Target, the POU-specific domain of bovine POU domain, class 5, transcription factor 1: DIKALQKDLEQFAKLLKQKRITLGYTQADVGLTLGVLFGKVFSQTTICRFEALQLSFKNMCKLRPLLQKWVEEAD

Starting design, an 82-residue minibinder: PPPVDREEARAELRRRARELRRAAGASSRAFLEAMAEIERLLARVRASGDDALYSELSDAYVEEKLDIVEEEIRRFWRRLNQ

Folding the sequences together gives this model.
């Protein structure tokens, strides 16, 4: 169900932002950390657009598991 | 800031995306430089006020980067499994 997936993305984006801010990370820091985890850096603007749900549904879904790993490793 | 021709911007994004992919196989510095060129294009488009074009090109850029990351991950796992 597309609506359920969209709600999951909204909830995850909130979790990501909350975790990032709590830990003192900027959006650029998250992008750099993805570079450490996956070999290629993501820009601040990419993380910004993800948190704002401003990427296409396909790209939101593809980026979500990478950011999930970031959230898990930040613990 | 001057207006941005939509088809020229799309063509430039396509050229820069090819450069980004080549740079991904070359070095981290080359990759970051290729990223910077795309970010400059996106900044110009954003400054022009064409929000729809900005959204289109930003998404294409993210898609290309995600494809690159996916290919890197797959290549790594193939080597480990040989």
């Amino acid at each position: 169900d597309i609506k359920a997936l969209q709600k999951d993305l909204e909830q995850f984006a909130k979790l990501l932002k909350q975790k990032r801010i709590t830990l003192g990370y900027t959006q650029a820091d998250v992008g750099l950390t993805l570079g450490v985890l996956f070999g290629k850096v993501f820009s601040q603007t990419t993380i910004c657009r993800f948190e704002a749900l401003q990427l296409s549904f396909k790209n939101m879904c593809k980026l979500r598991p990478l950011l999930q790993k970031w959230v898990e490793e930040a613990d | 800031p001057p207006p941005v021709d939509r088809e020229e911007a799309r063509a430039e994004l396509r050229r820069r995306a090819r450069e980004l992919r080549r740079a991904a196989g070359a070095s981290s510095r080359a990759f970051l430089e290729a990223m910077a060129e795309i970010e400059r294009l996106l900044a110009r488009v954003r400054a022009s006020g064409d929000d729809a074009l900005y959204s289109e090109l930003s998404d294409a850029y993210v898609e290309e980067k995600l494809d690159i990351v996916e290919e890197e991950i797959r290549r790594f796992w193939r080597r480990l499994n040989q």

The target site combines a loop (G39 to S43), the helix after it (T45, T46, R49) and a stretch from L55 to L66, with F38, F42 and L63 offering hydrophobic surface. The binder meets it mainly with helix 3, helped by helix 2. Residues below are the binder's unless marked as the target's. All structures and binding effects here are computed, and none has been measured in a laboratory.

The first candidate is S58A, at a helix 3 serine lying against target R49. The edit is predicted to be harmless but no help, so the starting design stays. Alanine rests on the same arginine, which suggests the hydroxyl is dispensable.

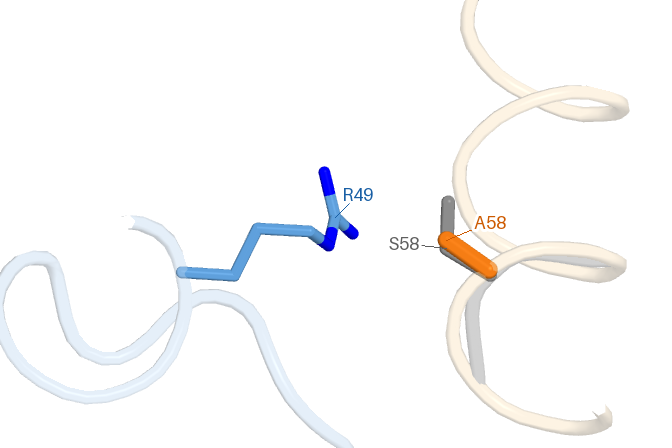
S58A beside target R49, with the old side chain gray, the new one orange and the target blue. Only one of the repeated predictions is pictured each time, with dashes for its possible hydrogen bonds; the text follows the consensus of the predictions, so the two can differ.

Next, S58A comes with E8P in helix 1 and F76R in helix 3, where neither old residue has a steady target contact. The trio is predicted to boost binding and becomes the best design so far. A58 still meets target R49, R76 grazes target F38 and G39, and P8 makes no lasting contact. Since S58A alone is neutral, the gain probably involves the other edits, though the contacts don't explain it.

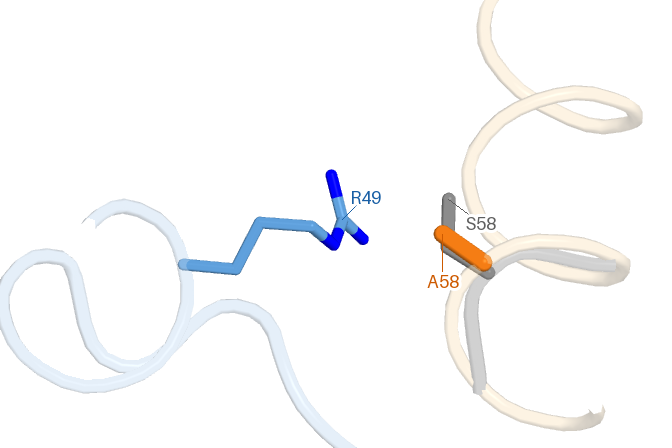
The S58A edit of this candidate, with target R49.

M35Q, Y61F and E63A change a helix 2 methionine resting on target V41, a helix 3 tyrosine brushing target S43, and a glutamate salt-bridged to target K58. The calculation disfavors the set. Q35 only skims the target loop, F61 still brushes target S43, the salt bridge goes, and K65 loses its hydrogen bond to the backbone of target V41. No single edit can be blamed.

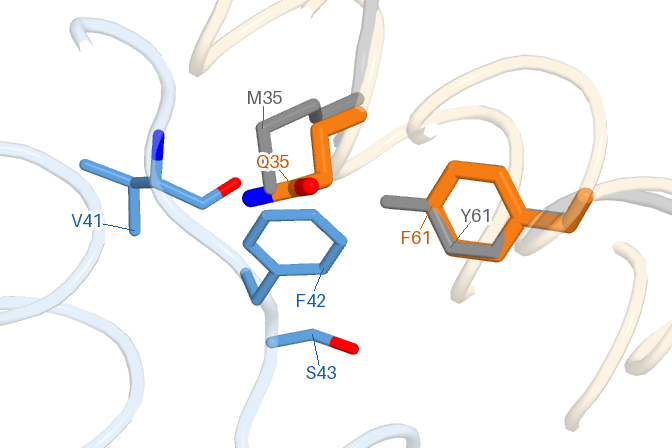
M35Q and Y61F near target V41, F42 and S43.

Another candidate joins M35Q and Y61F to L66V, at a helix 3 leucine nestled among target F42, N59, K62 and L63. This is predicted to diminish binding sharply. Q35 hydrogen-bonds to the backbone of target V41, but V66 no longer reaches target N59. The other two edits are shared with the previous candidate, so the deeper drop plausibly reflects valine being too short for this pocket.

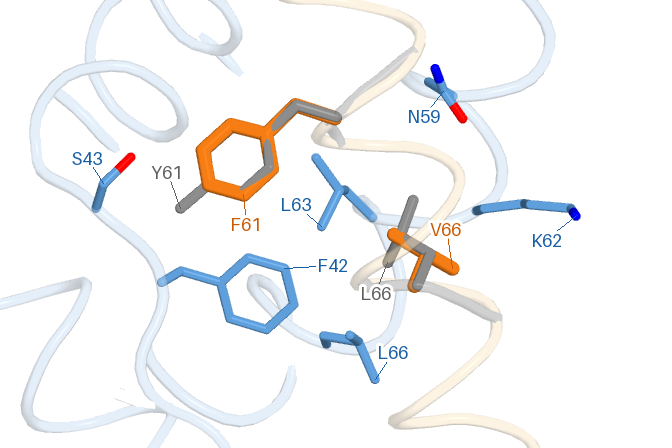
L66V and Y61F with target F42, S43, N59, K62, L63 and L66.

D59L replaces a helix 3 aspartate that hydrogen-bonds to target N59 and to both the side chain and backbone of target S56. It is predicted to be very harmful. No reliable bound arrangement emerges, so there are no new contacts to read. Leucine's side chain cannot accept hydrogen bonds, and the likely cost is a polar anchor that positions the helix.

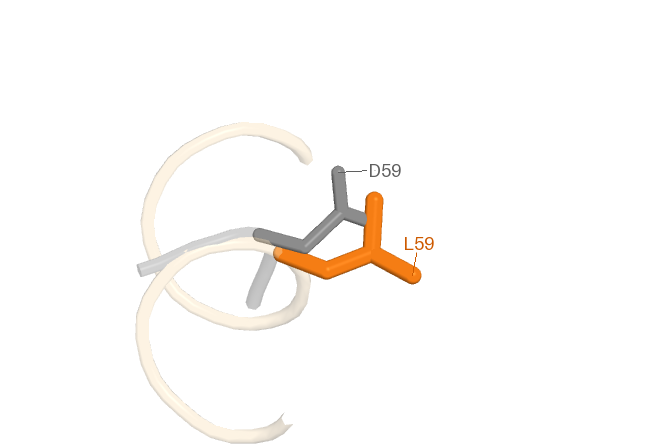
D59L, with the old binder laid onto the new pose and no target residue near enough to draw.

E63A on its own removes the glutamate paired with target K58. Predicted binding hardly moves, and the edit is not kept. Alanine just grazes target N59, and K65 again loses its bond to target V41. Neither that bond nor the salt bridge seems essential, which shifts suspicion for the earlier M35Q, Y61F and E63A result toward the first two edits or the combination.

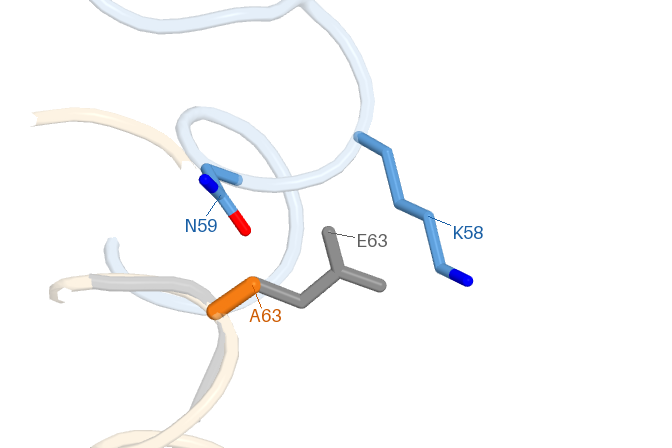
E63A with target K58 and N59.

A24E and A58Q enlarge two alanines: one in helix 1, whose backbone hydrogen-bonds to target K40, and the one against target R49. Together they are predicted to diminish binding. E24 forms a salt bridge with target K40 and Q58 keeps the arginine contact, while E39 loses its hydrogen bond to target S43. The larger side chains may nudge the binder's seating, but their effects can't be separated.

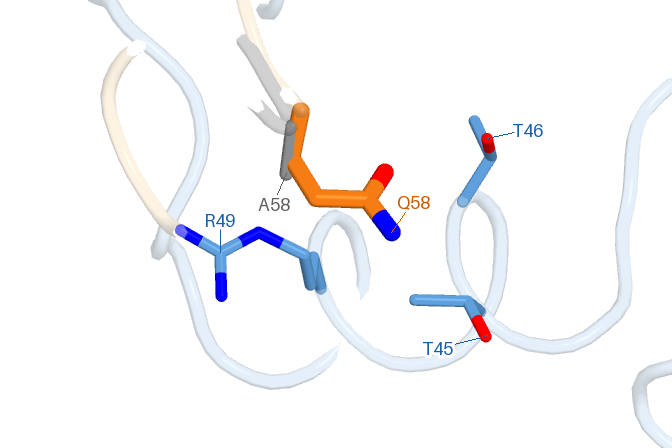
A58Q alongside target T45, T46 and R49.

A9V, A26R and M35S alter two helix 1 alanines without steady target contacts, plus the methionine on target V41. The calculation is indifferent, and the best design so far stands. None of the new residues holds a contact. L32 now leans on target V41, perhaps covering for the methionine.

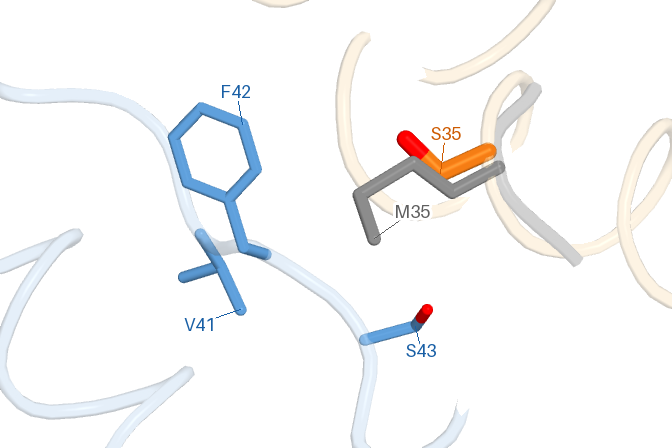
M35S with target V41, F42 and S43.

M35R and K65E change that same methionine and the helix 3 lysine that lies on target F42 and bonds to the backbone of target V41. The pair is favored by the calculation, and both edits carry forward. R35 rests against target S43. E65 stays on target F42 while hydrogen-bonding to target T46 and to the side chain and backbone of target S43, and Y61 settles onto target S43 and T45. A carboxylate suits the hydroxyls and exposed backbone NH at the start of a helix, which may explain the gain, although K65E isn't tested alone.

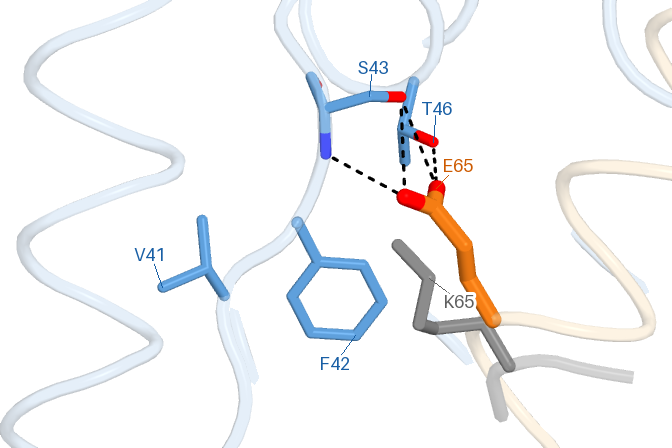
K65E among target V41, F42, S43 and T46.

E65Q and R76F neutralize that glutamate and remove an arginine that lightly touches target L37, F38 and G39. The prediction is a large loss of binding. Q65 retains the bonds to target T46 and the target S43 backbone but loses the one to that serine's side chain, and F76 has no steady contact. A weaker polar network, the missing arginine or both could be responsible.

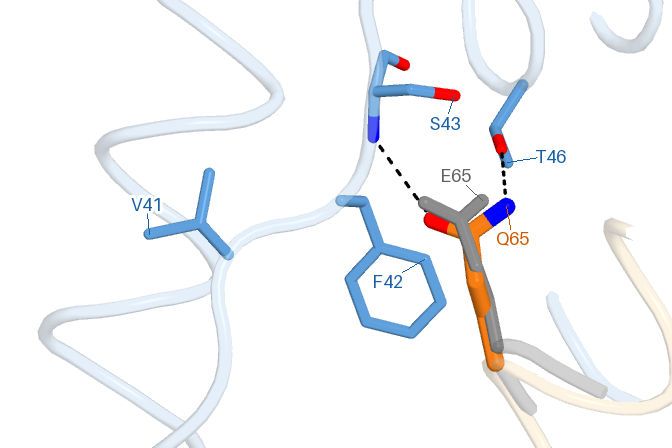
E65Q with target V41, F42, S43 and T46.

R35Q and E65I replace the arginine against target S43 and the glutamate bonded to target S43 and T46. They are predicted to be harmless, without displacing the best design so far. Q35 bonds to the backbone of target V41, I65 keeps only the contact with target F42, and A24, F31 and L32 gain packing on the target loop. Hydrophobic contact may offset the lost hydrogen bonds, so position 65 apparently doesn't require a charge.

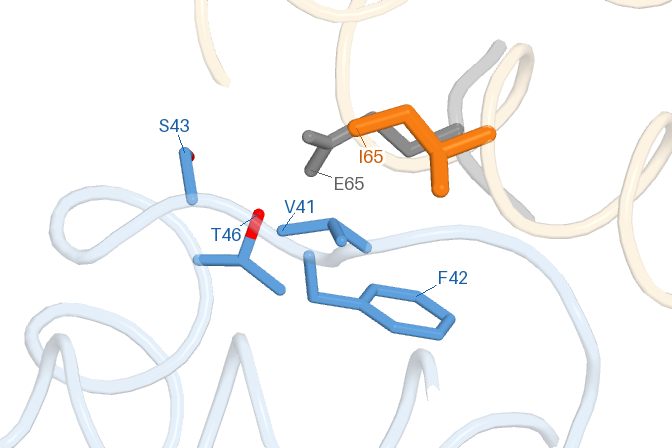
E65I facing target V41, F42, S43 and T46.

R35Q alone changes the arginine at target S43 and leaves E65 in place. It is predicted to be slightly helpful and is kept. Glutamine again bonds to the backbone of target V41, and F31 returns to target K40, suggesting a somewhat better fit along the loop. Comparison with the previous candidate gives glutamate only a small apparent edge over isoleucine at 65.

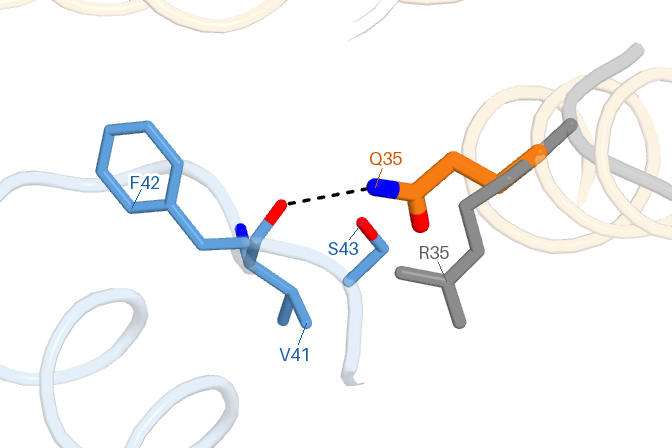
R35Q next to target V41, F42 and S43.

E70Q takes the charge off a helix 3 glutamate salt-bridged to target K62. Binding is predicted to stay about level, so E70 remains. Glutamine hardly reaches the lysine. D67 also pairs with target K62 in the best design so far, which may make this bridge redundant.

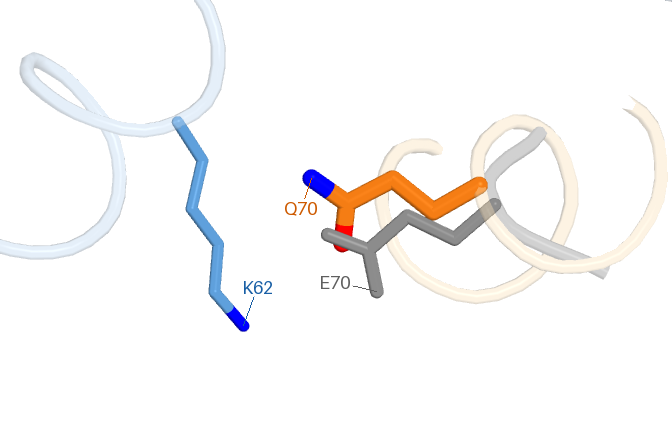
E70Q beside target K62.

F31Q swaps out the helix 2 ring lying on target K40. The calculation has no real preference, and F31 stays. Q31 picks up a hydrogen bond to the backbone of target V41 as Q35 loses its own, which looks like a trade with no net benefit.

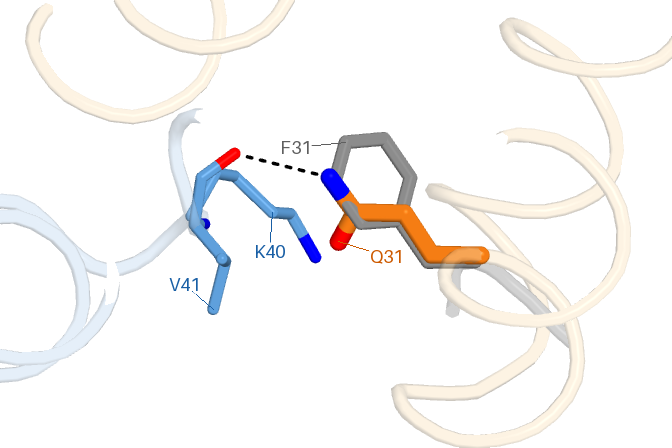
F31Q with target K40 and V41.

F31Y, Y61M and L66I change the ring on target K40, the tyrosine on target S43 and T45, and the pocket leucine. Their combined effect is predicted to be neutral, and none is adopted. Y31 still lies on target K40, M61 keeps target T45, and I66 reaches the same partners as leucine. Those include target N59, which valine misses, supporting the idea that size matters here.

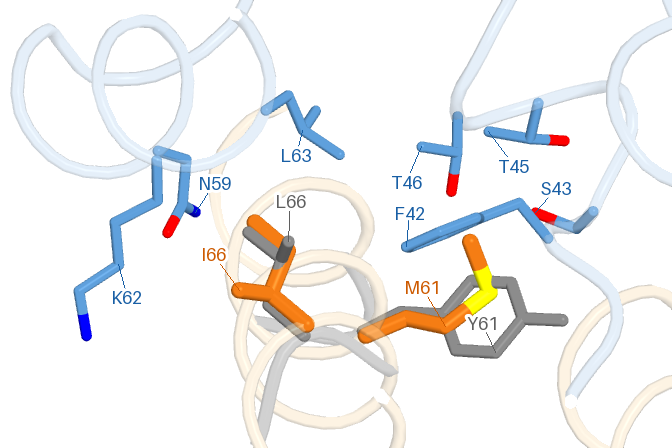
L66I and Y61M with target F42, S43, T45, T46, N59, K62 and L63.

The best design overall carries E8P, M35Q, S58A, K65E and F76R. It has a confidently modelled interface and is predicted to bind far better than the start.

Final sequence: PPPVDREPARAELRRRARELRRAAGASSRAFLEAQAEIERLLARVRASGDDALYSELADAYVEEELDIVEEEIRRRWRRLNQ

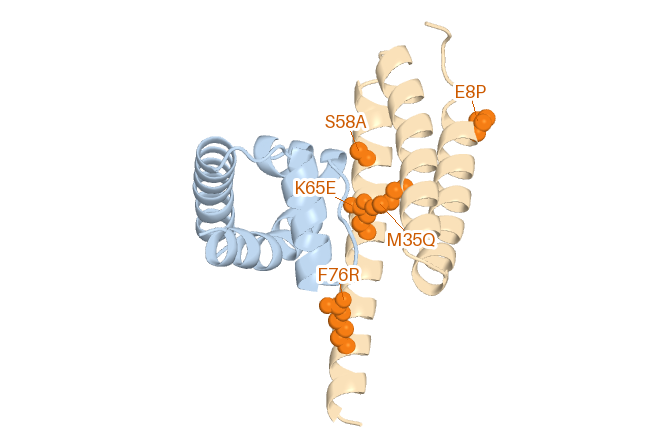
The final complex, with the target pale blue, the binder pale orange and side chains that differ from the start as orange spheres.

For this target, the predictions favor a binder built around helix 3, with aspartate at 59 to hydrogen-bond to target S56 and N59, and a leucine-sized hydrophobe at 66 to fill the pocket beside target F42. At 65 they favor glutamate reaching target S43 and T46, with isoleucine close behind. Alongside E65, glutamine at 35 is a modest refinement. Position 58 does well with alanine or serine against target R49, and R76 is worth retaining, although the evidence for it comes only from combined edits.

The salt bridges from 63 and 70 each look dispensable, and position 31 tolerates a ring or an amide. The predictions argue against leucine at 59 and, less certainly because the edits come in groups, against valine at 66, phenylalanine at 61, and the pairs A24E with A58Q and E65Q with R76F.